Reading the interface between an antibody and a glutaredoxin

The starting design was an antibody Fv modelled against the loops and neighbouring helices on one face of a Burkholderia glutaredoxin.

Target: MSAAARFTLYGRGWCHLCDEMRDALAPVAAECSASVDYVDIDADPALVARYDEDVPVLLLDGVEVCRHRFDEARVRGALARRGA

Starting design: VH: QVQLVESGGGVVRPGRSLRLSCAASGFTLSDYKMNWVRQAPGKGLEWVAYIYPRSSNGYYRDSVKGRFTISRDDSKNTLYLQMNSLRTEDTAVYYCARGGSYRIGGRRYLYKMDVWGLGTTVTVSS VL: DIVMTQSPLSLSVTPGEPASISCRSSQQLLGHSGFNYLDWYLQKPGHSPQLLIYLVSNRASGVPDRFSGSGSGTEYTLKISRVEAEDVGVYYCMQDLMRPFTFGQGTKLEIK

Here is the predicted structure of the unmutated complex.
């Protein structure tokens, strides 16, 4: 049995692009009952070293889908390939 | 009364270092995202760096990354900017500014540089 | 980096007359939520900057209602309906949608 779809969104404080991506993702994730883990990279020095200036970064099941701005076509395409 | 006061500016030659201080009063500095913004003589404002609340993590503009370090000492309620390998283009008035966050619903916040210091002047010249 | 471009860079206005300052961003400041992440700051002569307007059109505390802001996407305007002597200074637009945060070049307002 495959697990439900899982999004990970790496972000940080005072990042309006991060806030915008989280808000844009929410209804899309709800349509397919996907979970969304919002991860503040500043809580973990390893995540800061990895993502730093690149946030927001959106992953579906550990694979990057888009960064900086929400890309609905890529997100929905990744979901469709997963669920087919 | 909420106040920010910078100090530590001066005249130095290129390649030297300076440490700027920003003493906060009337609020707990570690609860806020804190910024440095600079203004070269006769020029506009340029954001330099900020530090997250209760964290050592700073975020920097590219032109100062690797040379400048933002930090704070919570026991002294003071923000710092360590400026190494100074260049003539770093000549400016340096302001510290408090990043206030205001909740506007759910998990959405507004962030504003709502309290500014008076500035301290750094001159880098041969 | 998002480049913020102001015009005019200098403005000389007779007291009681209106003033208008434009700001253009090199990228959309509009988020999916409908917010446009554009603020205006004023730096009076000899003073540090102060927040004037946030999220395009919201006046900061204590800002007179003769100041108004408008715009969306990549084009924004600050208007002063009747300029007063205390309005002298340099006006900056600023975006905080994307890091690094960036300011326009500034518009110096002077009294004629």
């Amino acid at each position: 049995m495959s697990a439900a779809a899982r999004f990970t969104l790496y972000g940080r404080g005072w990042c309006h692009l991060c806030d915008e991506m989280r808000d844009a993702l929410a209804p899309v994730a709800a349509e397919c009952s996907a979970s969304v883990d919002y991860v503040d990279i500043d809580a973990d020095p390893a995540l800061v070293a990895r993502y730093d200036e690149d946030v927001p970064v959106l992953l579906l099941d550990g694979v990057e889908v888009c960064r900086h701005r929400f890309d609905e076509a890529r997100v929905r395409g990744a979901l469709a390939r997963r669920g087919a | 009364q909420v106040q920010l006061v910078e100090s530590g500016g001066g005249v130095v030659r290129p390649g030297r270092s300076l440490r700027l201080s920003c003493a906060a009063s009337g609020f707990t500095l570690s609860d806020y995202k804190m910024n440095w913004v600079r203004q070269a003589p006769g020029k506009g404002l340029e954001w330099v760096a900020y530090i997250y609340p209760r964290s050592s993590n700073g975020y920097y503009r590219d032109s100062v990354k690797g040379r400048f370090t933002i930090s704070r000492d919570d026991s002294k309620n003071t923000l710092y900017l360590q400026m190494n390998s100074l260049r003539t283009e770093d000549t400016a008035v340096y302001y510290c500014a408090r990043g206030g966050s205001y909740r506007i619903g759910g998990r959405r916040y507004l962030y504003k540089m709502d309290v500014w210091g008076l500035g301290t002047t750094v001159t880098v010249s041969s | 980096d998002i480049v913020m471009t102001q015009s005019p860079l200098s403005l000389s206005v007779t007291p009681g007359e209106p003033a208008s300052i434009s700001c253009r961003s090199s990228q959309q400041l509009l988020g999916h939520s409908g917010f446009n992440y554009l603020d205006w700051y004023l730096q009076k002569p000899g003073h540090s900057p102060q927040l004037l307007i946030y999220l395009v059109s919201n006046r900061a505390s204590g800002v007179p209602d003769r100041f108004s802001g408008s715009g969306s996407g990549t084009e924004y305007t600050l208007k002063i309906s009747r300029v007063e002597a205390e309005d002298v200074g340099v006006y900056y637009c600023m975006q905080d949608l994307m890091r690094p945060f960036t300011f326009g070049q500034g518009t110096k307002l002077e009294i004629k």

Numbering is sequential along each chain. Binder residues are marked VH or VL, and unmarked residues belong to the target. Trp14 sat among VH Lys33, VH Asn35, VH Tyr111, VH Met113 and VL Phe101. The light chain lay along the helix bearing His16, Leu17 and Glu20, while the second heavy-chain loop reached Arg12, Asp42 and Glu53.

Structures and outcomes alike were computed, not measured. Each mutant was built on and compared with the reference, the best design up to that point.

In VH Y111N with VL S33I/F101P, the old tyrosine had packed against Trp14 and His16, the serine had hydrogen-bonded to Glu20, and the phenylalanine had rested on Trp14. Predicted binding worsened. No reliable pose emerged, but losing two rings and a hydroxyl plausibly weakened both patches.

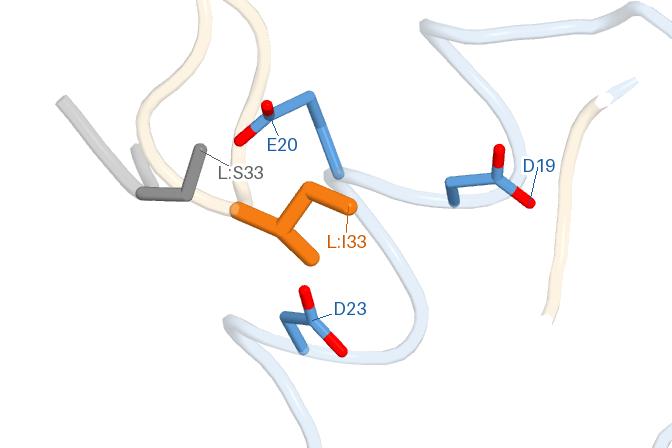
VL S33I overlaid on the reference pose near Asp19, Glu20 and Asp23, with the old side chain gray, the new one orange and target residues blue. Here and below, any dashes link polar atoms that lie close in one sampled model; the text counts only contacts that most of the models share.

VL F35I replaced a phenylalanine that had no consistent target contact. The predicted affinity rose, and this mutant became the reference. The isoleucine only grazed Glu20, while VH Tyr52 gained packing against Trp14 and VL Arg99 bonded to the Glu53 backbone, suggesting an indirect benefit.

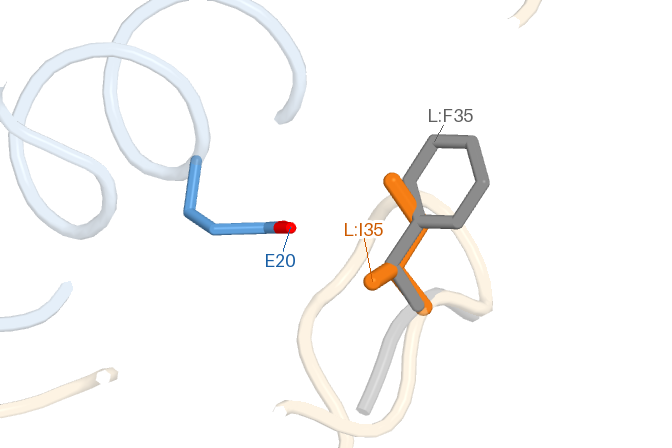
VL F35I beside Glu20.

VL G31D/H32R/D96Q changed a glycine brushing Glu20, a histidine touching Glu20 and Ala24, and an aspartate whose backbone bonded to His16. There was reason to expect much weaker binding. The pose was uncertain, though a new carboxylate beside Glu20 could have been repelled.

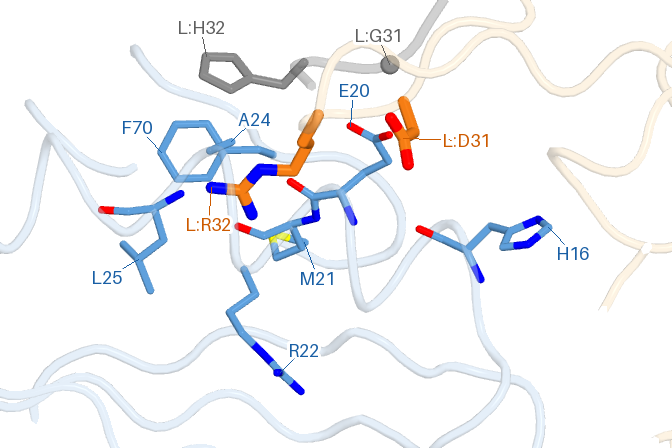
VL G31D/H32R overlaid on the reference pose near His16, Glu20, Arg22 and Ala24.

VH Y109N removed a ring in marginal contact with His16 and Asp19. This mutant was a far weaker predicted hit than the reference and could not be placed reliably. Such faint contacts do not explain the loss, so the tyrosine may have supported its own loop.

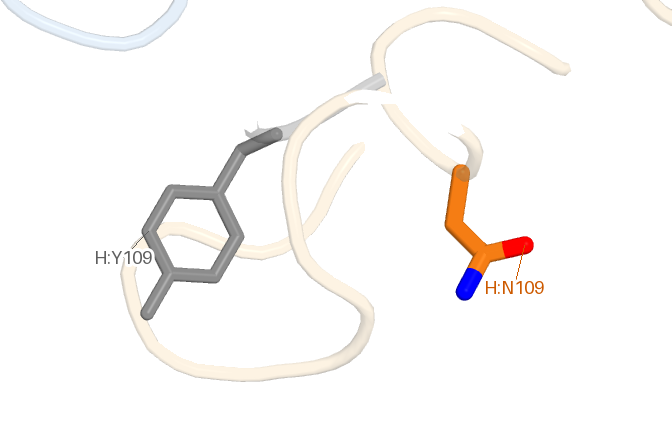
VH Y109N overlaid on the reference pose, with no target residue close enough to draw.

VH Y52R with VL H32R/S33I replaced the tyrosine lying against Arg12 and Trp14 and two residues that held Glu20. These mutations sharply weakened the computed affinity and left the pose unresolved. An arginine near Arg12 risked repulsion, and isoleucine could not supply the serine's side-chain hydrogen bond.

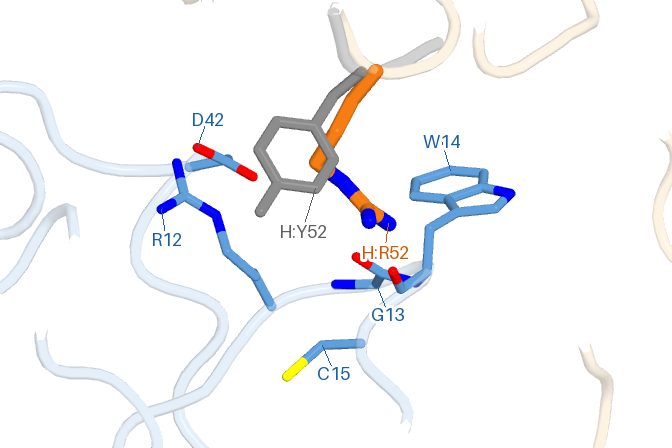
VH Y52R overlaid on the reference pose near Arg12, Trp14 and Asp42.

VH K112G with VL R99K altered a lysine skimming His16 and an arginine near Arg12 that bonded to the Glu53 and Val55 backbones. Once both were introduced, the Fv became a weaker predicted binder. The glycine made no lasting contact, the new lysine barely reached Glu53, and VH Tyr111 left Trp14 and His16 as VH Leu110 moved in. Glycine may have let that loop rearrange.

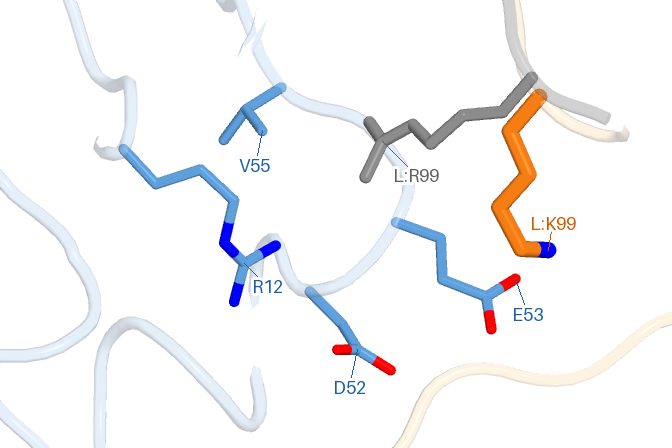
VL R99K among Arg12, Asp52, Glu53 and Val55.

VL H32S/S33I changed the histidine resting on Ala24 and the adjacent serine, both hydrogen-bonded to Glu20. Modelled binding worsened greatly, with no dependable pose. A disturbed hold on Glu20 was a likely cause, though neither mutation was tested alone.

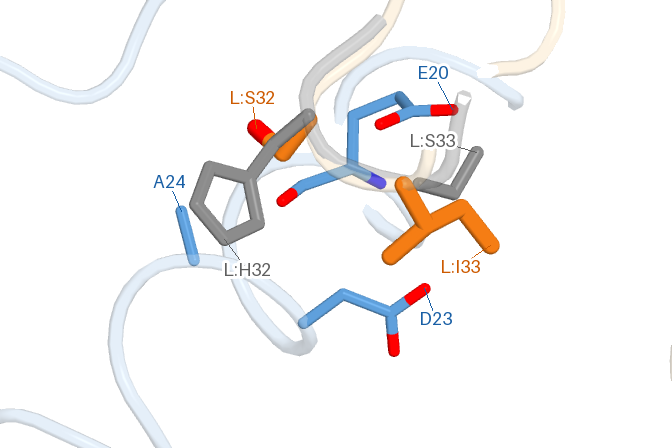
VL H32S/S33I overlaid on the reference pose near Glu20, Asp23 and Ala24.

VH Y52Q/L110H with VL R99S replaced the tyrosine against Arg12 and Trp14, a leucine against His16, and the arginine near Arg12. The expected affinity rose, and all three mutations were carried forward. The glutamine bonded to Asp42 and the Gly13 backbone, while the histidine and serine lightly touched His16 and Glu53, respectively. VH Lys65 gained a salt bridge to Asp52. New polar contacts and reduced charge repulsion could each have helped.

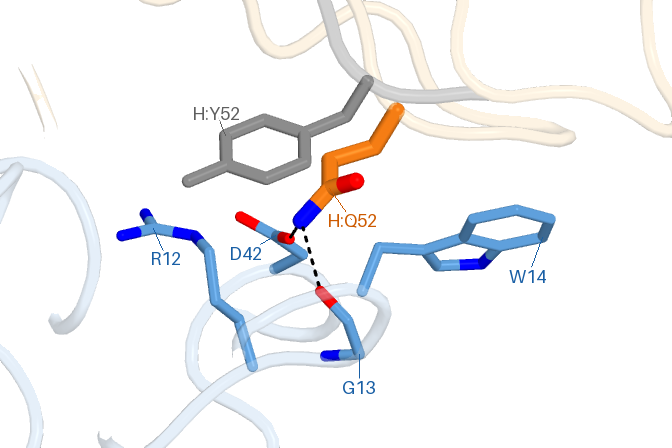
VH Y52Q among Arg12, Gly13, Trp14 and Asp42.

VH Q52R/S101E/H110Y exchanged that glutamine, a serine grazing Trp14 and the histidine grazing His16. The prediction pointed to much weaker binding. The arginine lay against Gly13 without the glutamine's hydrogen bonds, the glutamate found no steady partner, and the tyrosine only brushed His16. The missing bonds probably contributed.

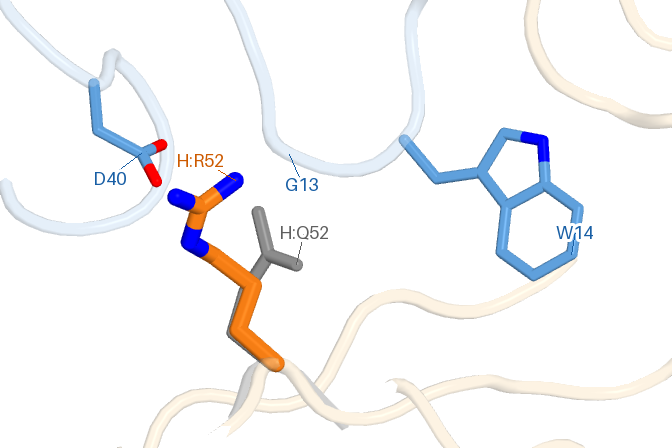
VH Q52R near Gly13, Trp14 and Asp40, with the reference overlaid on the mutant's pose.

VL Y37F removed just the hydroxyl from a tyrosine that packed against His16 and Glu20 and hydrogen-bonded to the latter. The result was a far weaker predicted hit than the reference, with no trustworthy pose. Since the ring remained, the hydroxyl's bond to Glu20 looked important.

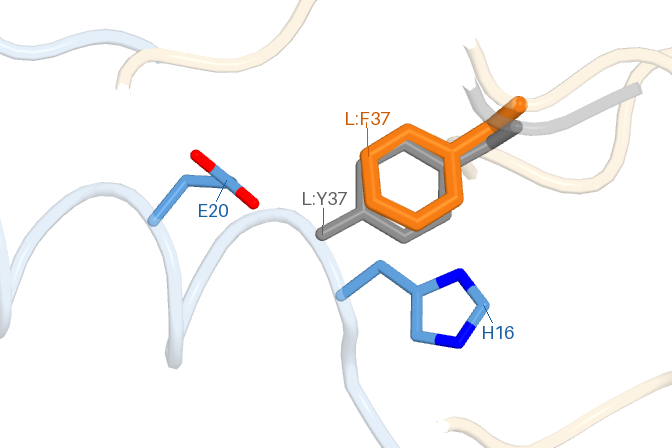
VL Y37F beside His16 and Glu20.

VH Y111T with VL Y37N/L97I changed the ring covering Trp14, Cys15 and His16, the tyrosine bonded to Glu20, and a leucine against Leu17. Together they greatly weakened the modelled affinity. No clear pose formed, but the shorter replacements probably could not reach as far as either tyrosine.

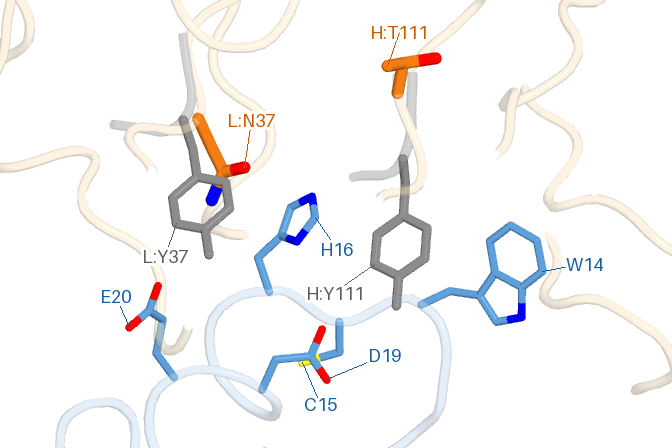
VH Y111T and VL Y37N overlaid on the reference pose near Trp14, His16 and Glu20.

VH K112L with VL G31L replaced a lysine then lacking steady target contact and the glycine beside Glu20. With both in place, the Fv became a weaker binder in the prediction. VL Leu31 packed against Leu17 and Glu20, VH Leu112 found no partner, and VH Arg108 lost its Glu20 salt bridge. Nonpolar bulk may have suited that acidic site poorly.

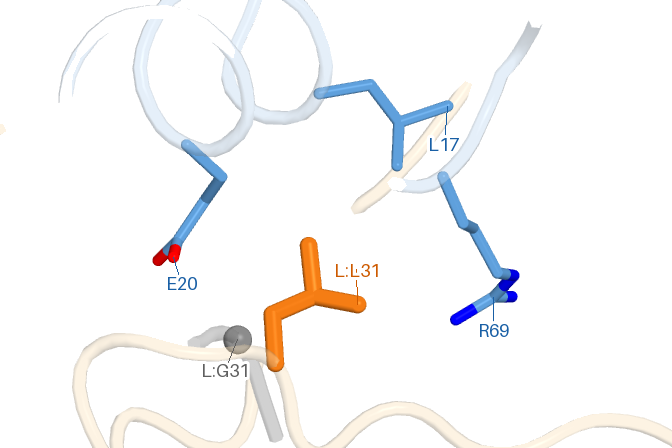
VL G31L among Leu17, Glu20 and Arg69.

VH Y59W/Y111F with VL L97D altered a tyrosine bonded to Arg12 and Asp42, the tyrosine over Trp14, and the leucine against Leu17. Computed binding worsened severely, leaving the pose in doubt. Two hydroxyls were gone and a charge replaced a hydrophobic contact, any of which could have hurt.

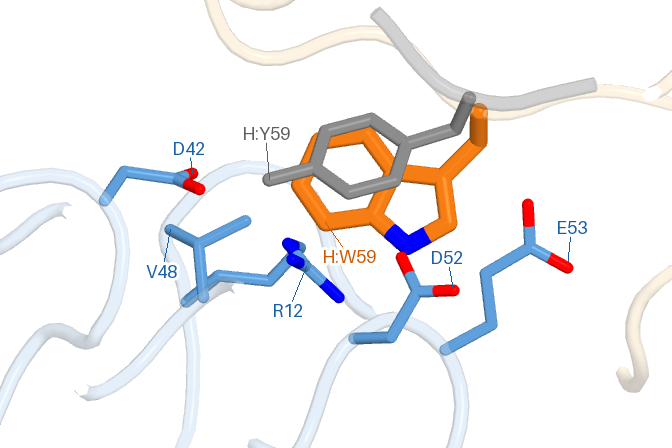
VH Y59W overlaid on the reference pose near Arg12, Asp42 and Glu53.

VH Q52R with VL G31A changed the glutamine bonded to Gly13 and Asp42 and the glycine near Glu20. The predicted affinity fell. The alanine packed against Glu20, and the arginine met Trp14 and formed a salt bridge with Asp42. It also sat near Arg12, whose like charge may have offset those gains.

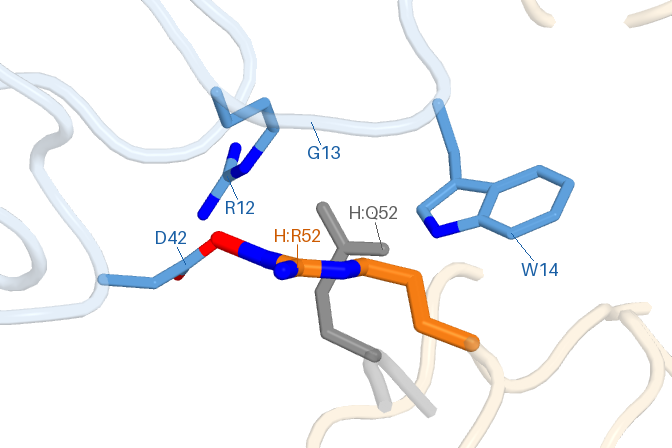
VH Q52R among Arg12, Gly13, Trp14 and Asp42.

VH S101R with VL M98K replaced the serine at the edge of Trp14 and a methionine against Leu17. Much weaker binding was to be expected, and the pose was unresolved. Crowding near Trp14 or a charge beside Leu17 could have been responsible.

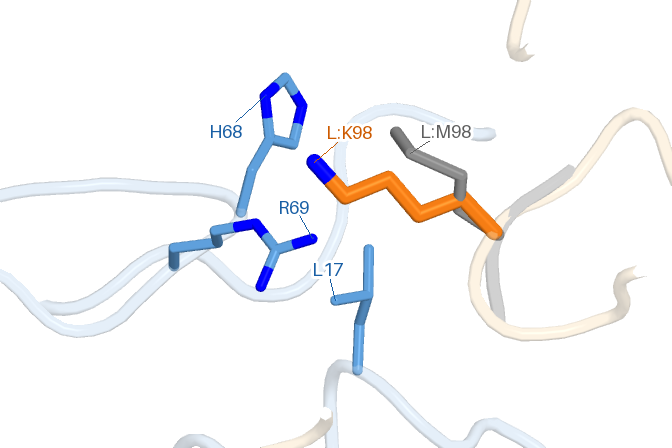
VL M98K overlaid on the reference pose near Leu17, His68 and Arg69.

VH K33Y/Q52Y changed a lysine that touched Trp14 and bonded to its backbone, along with the glutamine spanning Gly13 and Asp42. This mutant was a stronger predicted hit and became the reference. VH Tyr33 packed against Gly13 and Trp14, while VH Tyr52 bonded to Asp40, Asp42 and the Gly13 backbone. VH Tyr50 also engaged Trp14. The rings probably helped by combining broad packing with hydrogen bonding, though neither mutation could be credited alone.

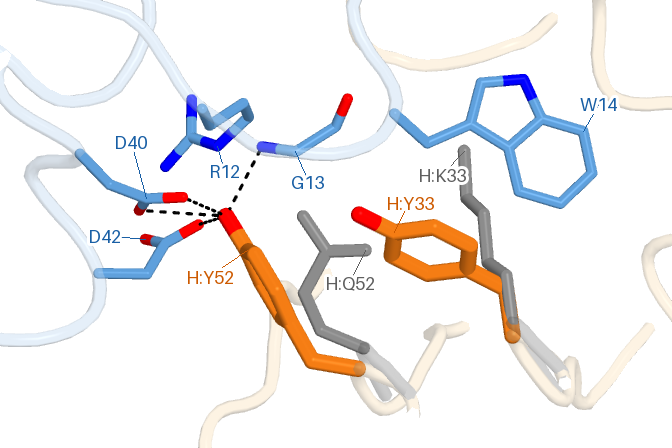
VH K33Y/Q52Y near Gly13, Trp14, Asp40 and Asp42, with the earlier binder overlaid on the mutant's pose.

VH K112G removed a side chain that only skimmed Trp14 and His16. It weakened the expected affinity. The glycine still brushed Trp14, but VH Asn35 lost its packing there and VH Arg108 lost its salt bridge to Asp19. Since the mutant with leucine here also fell short, lysine may have helped organise the loop.

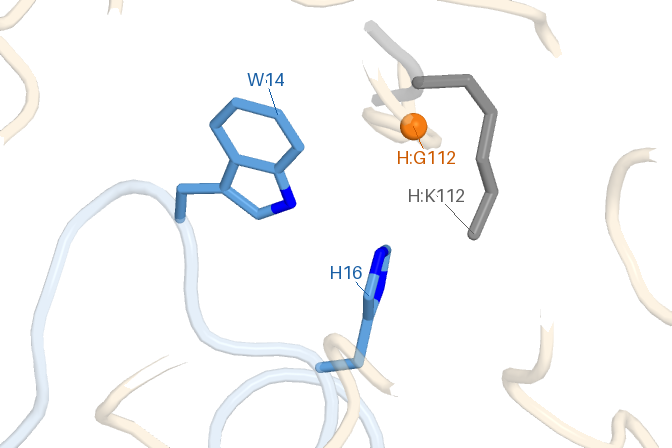
VH K112G beside Trp14 and His16.

The best design overall carried VH K33Y/L110H and VL F35I/R99S, with VH Tyr52 back as it began. It was predicted to bind far better than the start, and its interface was modelled with moderate confidence.

Final design: VH: QVQLVESGGGVVRPGRSLRLSCAASGFTLSDYYMNWVRQAPGKGLEWVAYIYPRSSNGYYRDSVKGRFTISRDDSKNTLYLQMNSLRTEDTAVYYCARGGSYRIGGRRYHYKMDVWGLGTTVTVSS VL: DIVMTQSPLSLSVTPGEPASISCRSSQQLLGHSGINYLDWYLQKPGHSPQLLIYLVSNRASGVPDRFSGSGSGTEYTLKISRVEAEDVGVYYCMQDLMSPFTFGQGTKLEIK

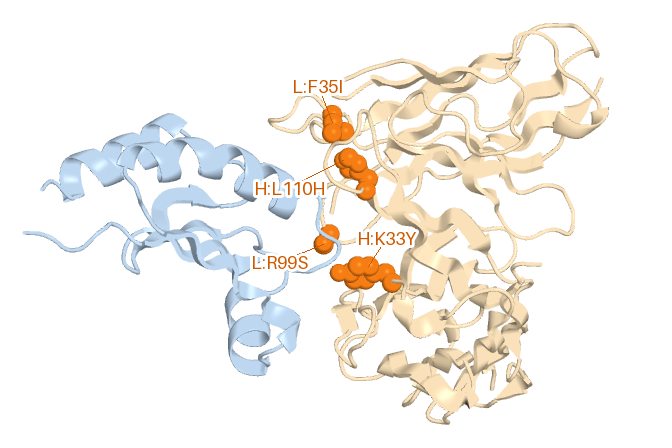
The final complex, with the target pale blue, the binder pale orange and side chains that differ from the start as orange spheres.

The predictions favored an aromatic enclosure for Trp14, built from VH Tyr33, VH Tyr50, VH Tyr111 and VL Phe101. They favored hydrogen-bond donors around Glu20, most clearly the VL Tyr37 hydroxyl and probably VL Ser33 and the VL His32 backbone, with nonpolar VL Leu97 and VL Met98 against Leu17. Near Gly13 and Asp42, the preferred designs had a neutral, hydrogen-bonding tyrosine or glutamine at VH position 52. Single mutations also supported VL Ile35, VH Tyr109 and VH Lys112, despite their sparse contacts.

On the less direct evidence of combined mutations, the predictions argued against arginine at VH position 52, anything larger than glycine at VL position 31, and charged side chains facing Leu17.